# Nanobody mutations against a DUF1330 domain-containing protein

Target, a DUF1330 domain-containing protein from Acidimicrobiales: MSVYMMISYDVSDPEGFAAYNPGSLKEIFATVTKHGGAIVGAGPTDAVTGTPAQTCVCLTFPDADAARAWLDDDEYAPLKAIRYGSTTNITEYIVPAL

Starting nanobody, numbered sequentially along the chain: QVQLVESGGGLVQAGDSLRLSCAASGRTSSVYVDGWFRQALGKEREFVAVINSNGDFTYYTDSVKGRFTISRDNAKNTVYLQMNSLKPEDTAVYYCARIDYGSTPSGGYYEAETYWGQGTQVTVSS

Modelled complex:
């Protein structure tokens, strides 16, 4: 069953983050595609209620195992390290697709 | 609000050098980075290089490291891409971009807006 993976964050270090986005977008997208995924939304959040993180990326994967495998992928790991080191308020979660 | 105009493209031979310019005008946030992207015919736009607003941080895609240099002249509000040892695979429309960041309530930043120029063609013949 297909899933969405939601990744939200604030950028704490814009200069370091630039090496991830836009600097590594091609490599990031390749790791997502490797696990059968795709990016289907990205950008600043428009808070309706509450105080969400200011950026959210929405991905699809063929199932939850694929989403978790991407997040733990060895090729993604150095890119993930840049994201984790240059962002704060990080939330990553999976929602089943209807 | 921010306008970016690229110049300096053209037709050159393999091994030649070329310098692209990106003149910026208009109002921007206090936190931003500038970059170059390129799009070859029939391909997705790809990242080339990025520079921060004071010029002391740069980052390059692997295929251009050692050949291309991004720089800026803040007195002229202009970003440059020096392209040396050009190859036919560097043929593309080159786009200048500015990524503005907004502040968050938690004290961090978010990607508020990306501004794009209209592009300048670089053609490298073998």
């Amino acid at each position: 069953m297909s899933v969405y993976m939601m990744i939200s964050y604030d950028v704490s270090d814009p200069e370091g983050f630039a090496a991830y986005n836009p600097g590594s977008l091609k490599e990031i997208f390749a790791t997502v595609t490797k696990h059968g995924g795709a990016i289907v939304g990205a950008g600043p959040t428009d808070a309706v209620t509450g105080t969400p993180a200011q950026t959210c990326v929405c991905l699809t994967f063929p199932d939850a195992d694929a989403a978790r495998a991407w997040l733990d992928d060895d090729e993604y790991a150095p890119l993930k390290a840049i994201r984790y080191g240059s962002t704060t308020n990080i939330t990553e979660y999976i929602v089943p697709a209807l | 609000q921010v306008q970016l105009v690229e110049s300096g493209g053209g037709l050159v031979q393999a091994g030649d050098s070329l310098r692209l310019s990106c003149a910026a005008s208009g109002r921007t946030s206090s936190v931003y980075v500038d970059g170059w992207f390129r799009q070859a015919l029939g391909k997705e736009r790809e990242f080339v290089a990025v520079i921060n607003s004071n010029g002391d941080f740069t980052y390059y895609t692997d295929s251009v490291k050692g050949r291309f240099t991004i720089s800026r002249d803040n007195a002229k509000n202009t970003v440059y891409l020096q392209m040396n040892s050009l190859k036919p695979e560097d043929t593309a429309v080159y786009y200048c971009a500015r990524i503005d960041y907004g502040s968050t309530p938690s004290g961090g930043y978010y990607e508020a807006e990306t501004y794009w120029g209209q592009g300048t063609q670089v053609t490298v013949s073998s």

All structures and binding outcomes were computed, and none were measured.

## Trial 1: Ile99Gln

The predicted binding call for Ile99Gln was a loss. The mutation put a polar amide in place of a hydrophobic side chain in the binder's CDR3. Neither version docked convincingly, so contacts could not explain the result, and the starting sequence remained the working design.

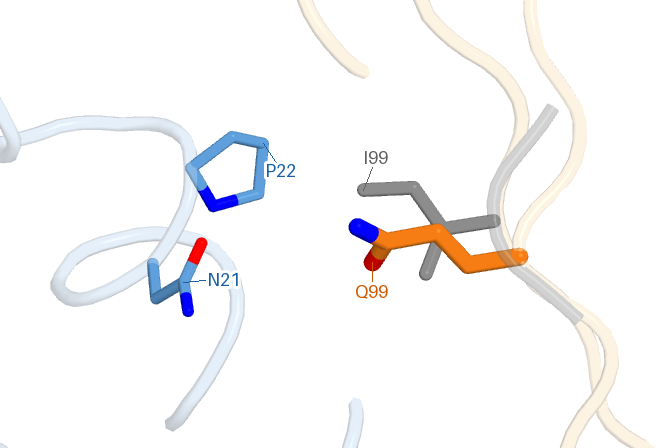
Ile99Gln near target Asn21 and Pro22, with the old side chain gray, the new one orange and target residues blue. Each close-up shows one of several predicted models, with close polar atoms joined by dashes; the text follows the consensus of the predictions, so the two can differ.

## Trial 2: Tyr101Asp

Tyr101Asp was expected to weaken binding, and was dropped. It traded a CDR3 aromatic ring for a small acid, but the placement on the target stayed too uncertain to show why that hurt.

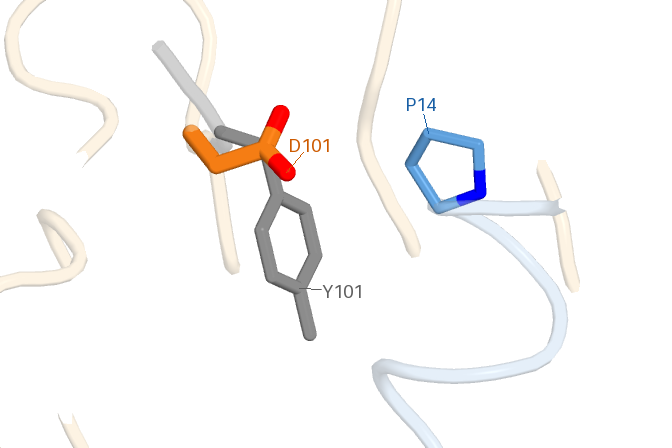
Tyr101Asp near target Pro14, with the old binder laid onto the new pose.

## Trial 3: Tyr59Arg and Tyr109Leu

The short version for Tyr59Arg with Tyr109Leu: likely worse binding. The binder gave up aromatic rings in CDR2 and CDR3, with no reliable pose before or after to assign the cost to either. Both tyrosines stayed.

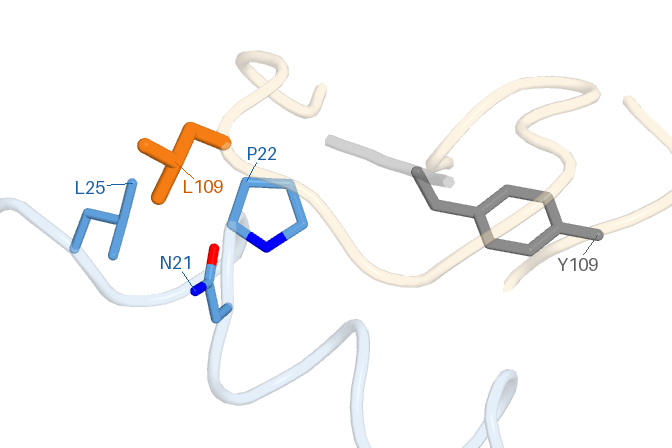
Tyr109Leu near target Asn21, Pro22 and Leu25, with the old binder laid onto the new pose.

## Trial 4: Ser106Arg

The modelled outcome for Ser106Arg, against the working design, was a loss. The long, positive side chain in CDR3 left the docking unresolved and offered no contacts to interpret. It was not kept.

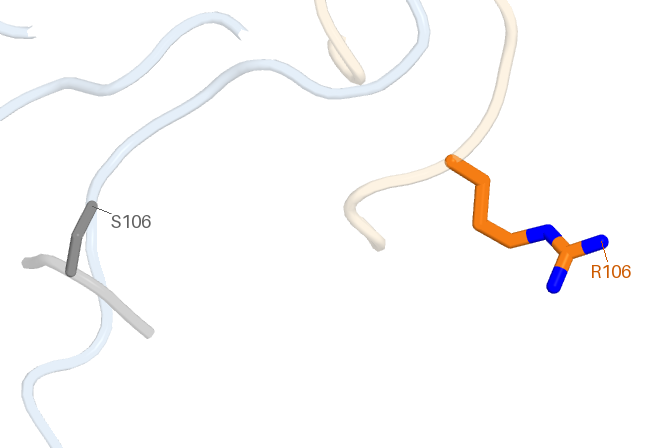
Ser106Arg, with no target residue close enough to draw.

## Trial 5: Thr28Ser

With Thr28Ser, predicted affinity increased, and this became the working design. The binder now took a defined pose, yet Ser28 in CDR1 made no lasting contact with the target. Removing a methyl group may have altered the loop's preferred shape, but the contacts did not explain the gain.

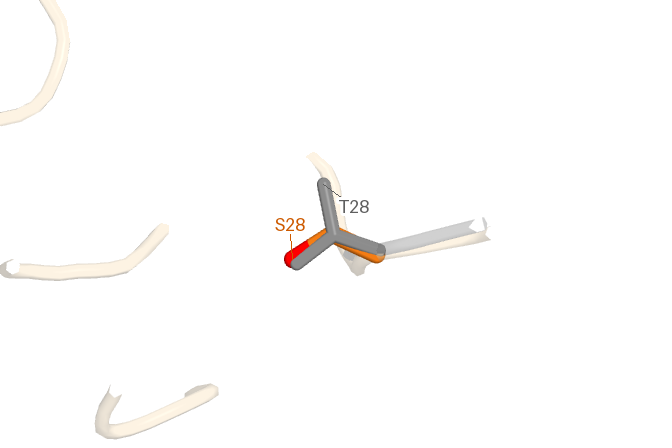
Thr28Ser, with no target residue within drawing range.

## Trial 6: Phe57Tyr, Tyr101Ser and Tyr109Gln

With Phe57Tyr, Tyr101Ser and Tyr109Gln, the binder was predicted to bind much worse. In the working design, Phe57 in CDR2 lay against target Glu15, and Tyr101 against target Pro14. Binder Tyr109 covered target Val11 and Pro14 and formed a backbone-to-backbone hydrogen bond with Val11.

The variant had no dependable pose and was discarded. Aromatic rings stack well on proline, so stripping them from around Pro14 was a plausible cause, though no mutation was isolated.

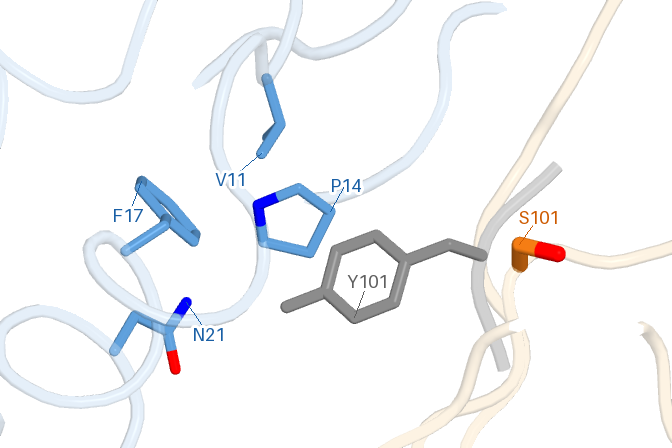
Tyr101Ser near target Val11, Pro14, Phe17 and Asn21, with the variant laid onto the earlier pose.

## Trial 7: Tyr101Phe and Glu111Tyr

The computed call for Tyr101Phe with Glu111Tyr was a large loss. Binder Tyr101 had rested on target Pro14, while Glu111 in CDR3 had hydrogen-bonded to target Asn21. The pose became uncertain even though position 101 kept a ring. The missing hydroxyl there or the added bulk at 111 could have been responsible, and neither mutation was kept.

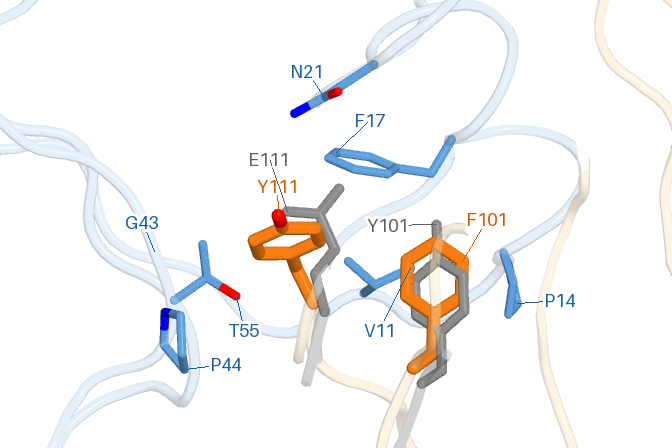
Tyr101Phe and Glu111Tyr among target Val11, Pro14, Phe17, Asn21, Pro44 and Thr55.

## Trial 8: Val31Ala, Tyr109Asp and Tyr110Lys

Val31Ala, Tyr109Asp and Tyr110Lys together were expected to weaken binding sharply. Binder Val31 in CDR1 had joined Tyr109 at target Pro14, and binder Tyr110 had leaned on target Pro44 and Gln54. A smaller residue at 31 and charges in place of both rings probably suited these uncharged surfaces poorly. The variant no longer docked clearly and was set aside.

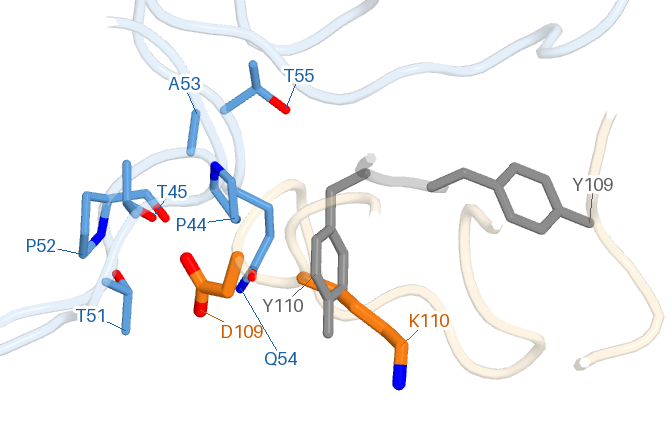
Tyr109Asp and Tyr110Lys near target Pro44, Pro52, Gln54 and Thr55, with the variant laid onto the earlier pose.

## Trial 9: Val33Tyr, Ile99Leu and Tyr109Ser

In short, Val33Tyr, Ile99Leu and Tyr109Ser likely made binding worse. Binder Val33 in CDR1 and Ile99 had sat against the target's helical Ala18 and Pro22, respectively. Tyrosine may have crowded the small alanine, while serine could hardly replace Tyr109's cover over target Val11 and Pro14. With no reliable pose to test either idea, the set was dropped.

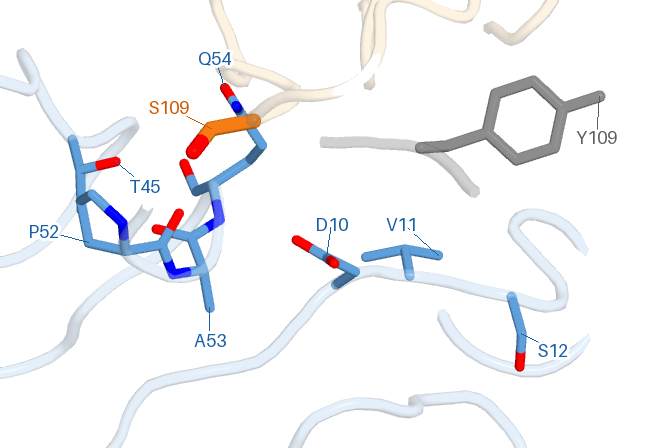
Tyr109Ser near target Asp10, Val11, Ser12 and Gln54, with the variant laid onto the earlier pose.

## Trial 10: Ser103Arg and Glu111Ile

Against the working design, the predicted outcome for Ser103Arg with Glu111Ile was a large gain, and both were carried forward. In CDR3, Ser103 had made no persistent target contact, and Arg103 only grazed target Gln54. Ile111 gave up glutamate's hydrogen bond to target Asn21 and lightly brushed Phe17, Asn21 and Pro44.

Such faint contacts did not account for the size of the gain. A compact hydrophobic residue may have suited the Phe17 and Pro44 surroundings better than either an acid or the bulky tyrosine of trial 7, but the arginine's share was unknown.

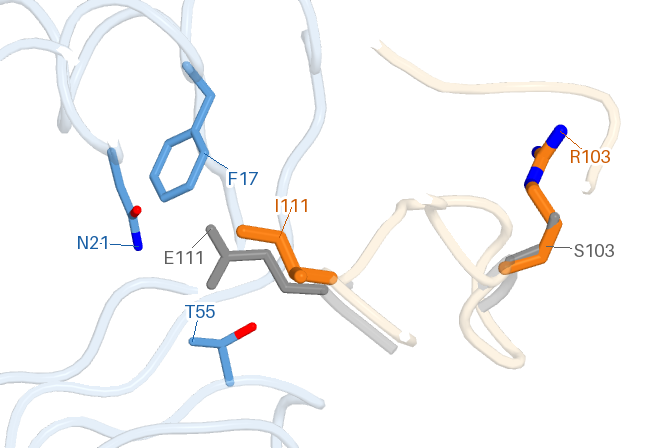
Glu111Ile and Ser103Arg, with target Phe17, Asn21 and Thr55.

## Trial 11: Thr104Ser and Tyr110Glu

After Thr104Ser and Tyr110Glu, modelled affinity fell steeply. Binder Thr104 in CDR3 had lain against target Asp10 and Gln54, and Tyr110 against Pro44 and Gln54. The variant lacked a settled pose and was dropped. Both charges tried at 110 had now accompanied large losses, suggesting a need for the neutral ring, although threonine's methyl may also have mattered.

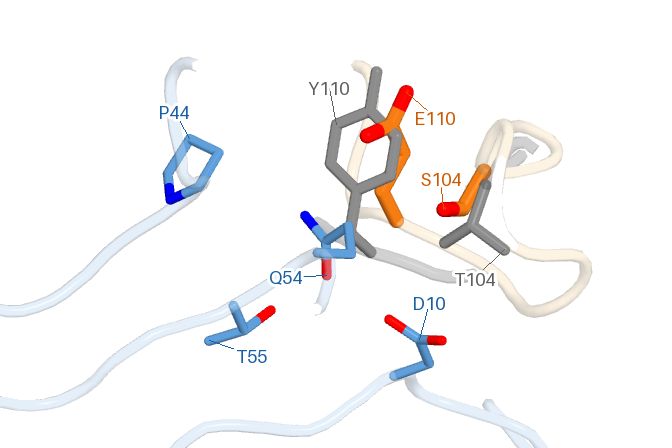
Tyr110Glu and Thr104Ser near target Asp10, Pro44, Gln54 and Thr55.

## Trial 12: Asn52His and Tyr59Asp

Given Asn52His and Tyr59Asp, the binder was expected to bind far worse, and neither was kept. In CDR2, His52 preserved asparagine's hydrogen bond and packing with target Glu15. Asp59, however, lost the tyrosine's hold on target Ala19 and Gly23, whose small size leaves a flat helical surface suited to a ring.

Nearby, binder Phe47 lost its packing on target Pro22, and Val50 its packing on Ala18. Binder Tyr101 gained a hydrogen bond to the target's Pro14 backbone, Ile111 settled against target Phe17 and Asn21, and binder Asp56 no longer sat near the like-charged Glu15. These benefits apparently could not offset the looser grip on the helix.

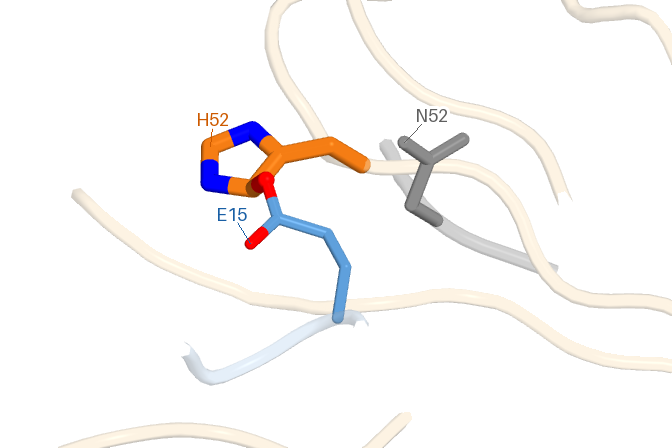
Asn52His beside target Glu15.

## Trial 13: Tyr59Ala and Gly108Asn

The predicted call for Tyr59Ala with Gly108Asn was a loss, so the working design stood. Binder Ala59 also failed to hold target Ala19 and Gly23. In CDR3, Gly108 had only skimmed target Val11, whereas Asn108 rested against Asp10. The missing ring at 59 was again a likely cost, though losing glycine's flexibility could have contributed.

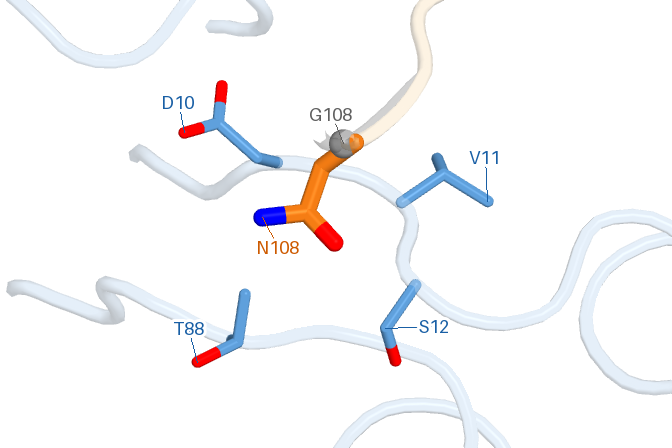
Gly108Asn near target Asp10, Val11, Ser12 and Thr88.

## Trial 14: Asn52Gln, Ser106Arg and Tyr109Asp

Asn52Gln, Ser106Arg and Tyr109Asp were expected to weaken binding greatly, and were discarded. Binder Asn52 had hydrogen-bonded to target Glu15, Ser106 had just reached target Asp10, and Tyr109 had held target Val11 and Pro14. No trustworthy pose remained. Backbone hydrogen bonds need no particular side chain, but the Tyr109 ring may have positioned the loop to make its bond with Val11.

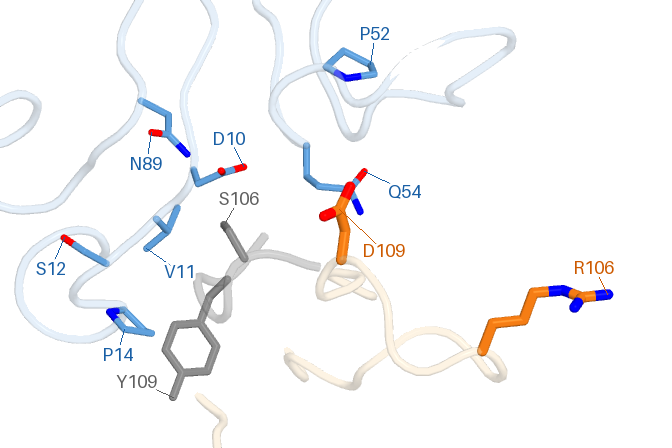
Tyr109Asp and Ser106Arg near target Asp10, Val11, Ser12 and Pro14, with the variant laid onto the earlier pose.

## Trial 15: Ser53Arg, Tyr101Trp and Ser106Arg

The short version for Ser53Arg, Tyr101Trp and Ser106Arg: likely worse binding, and none was retained. Binder position 53 in CDR2 made no stable target contact either way. Trp101 kept tyrosine's packing on target Val11 and Pro14 and added Phe17. Arg106 replaced a glancing contact with a salt bridge to target Asp10, and hydrogen-bonded to the target backbone at Thr51 and Pro52.

These richer contacts did not explain the loss. Arg106 had now appeared only in losing variants, including on its own.

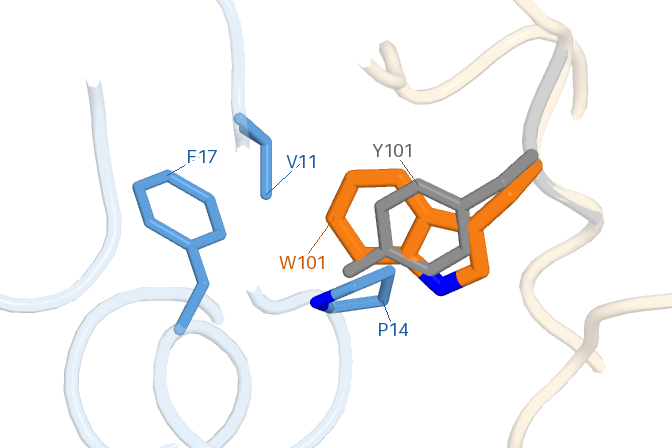
Tyr101Trp beside target Val11, Pro14 and Phe17.

## Trial 16: Val50Ile and Tyr110Trp

Compared with the working design, the computed outcome for Val50Ile with Tyr110Trp was a large loss. Ile50 in CDR2 lay against target Ala18, as valine had. Trp110 kept target Pro44 but lost Gln54, while binder Tyr109 picked up target Ser12. Aromatic character alone may not have sufficed at 110, although extra bulk at 50 could also have hurt. Both were dropped.

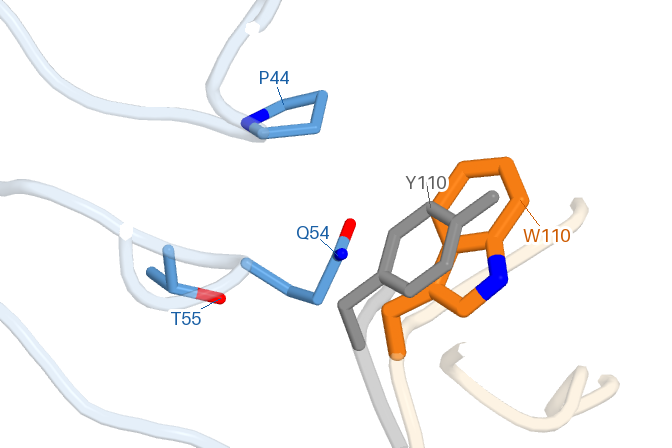
Tyr110Trp near target Pro44, Gln54 and Thr55.

## Trial 17: Val31Thr, Asn52Ser and Ile99Gln

With Val31Thr, Asn52Ser and Ile99Gln, predicted affinity rose, and all were carried forward. Binder Thr31, similar in shape to valine, stayed against target Pro14. Ser52 lost the hydrogen bond to target Glu15 but still touched it, and binder Asp56 was no longer close to that like charge. Gln99 kept isoleucine's packing on target Pro22 and added a hydrogen bond to Asn21, supplying the polar partner given up with Glu111.

No mutation could be credited alone. Ile99Gln had been predicted to hurt the starting sequence, so any benefit probably depended on the other changes.

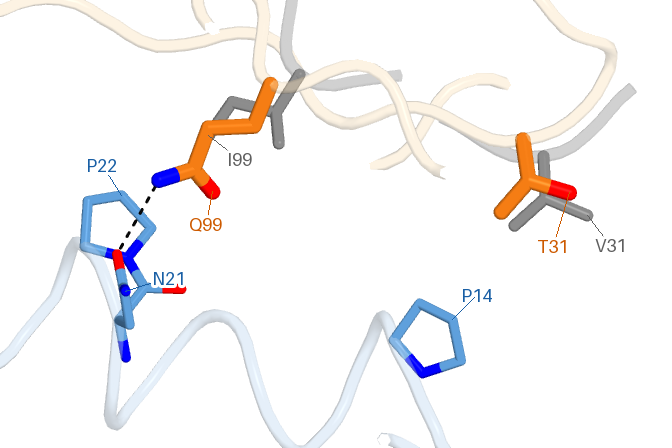
Ile99Gln and Val31Thr near target Pro14, Asn21 and Pro22.

## The resulting design

The best design combined Thr28Ser, Val31Thr, Asn52Ser, Ile99Gln, Ser103Arg and Glu111Ile. It had a confidently modelled interface and was predicted to bind far better than the start.

Its sequence: QVQLVESGGGLVQAGDSLRLSCAASGRSSSTYVDGWFRQALGKEREFVAVISSNGDFTYYTDSVKGRFTISRDNAKNTVYLQMNSLKPEDTAVYYCARQDYGRTPSGGYYIAETYWGQGTQVTVSS

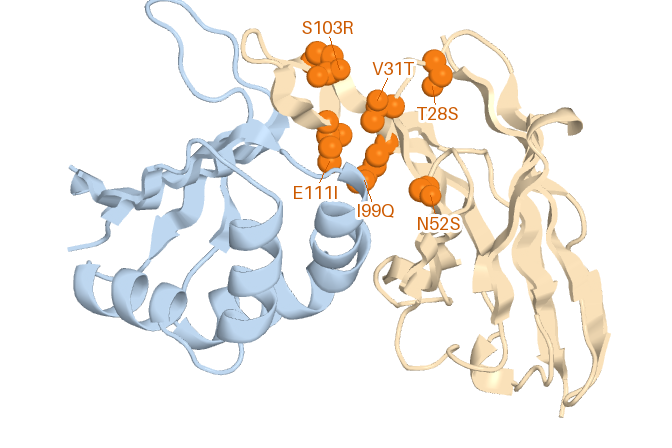
The whole final complex, with the target pale blue, the binder pale orange and side chains that differ from the start as orange spheres.

## What the predictions favored

The predictions favored aromatic cover over the target's prolines and small residues. Binder Tyr101 and Tyr109 covered target Val11 and Pro14, Tyr110 spanned Pro44 and Gln54, and Tyr59 lay over Ala19 and Gly23. Every variant replacing one of these tyrosines fared worse, even with another aromatic, though most carried additional mutations.

The framework also contributed. Binder Phe37 and Phe47 met target Pro22, and Glu46 formed a salt bridge with target Lys26. These were never varied, so their support came from the structure alone.

Around the rings, the models favored modest side chains: binder Thr31 at target Pro14, Val50 at Ala18 and Pro22, Ser52 alongside Phe57 at Glu15, and Thr104 at Asp10 and Gln54. They also favored an amide at binder position 99 facing target Asn21, in a design with hydrophobic Ile111. Ser28 and Arg103 came with gains that their contacts did not explain.

The changes to avoid, on these predictions, were charged or small replacements for the interface tyrosines, arginine at binder position 106, and added contacts that came at the expense of the grip on the target's helical surface from Ala18 to Gly23.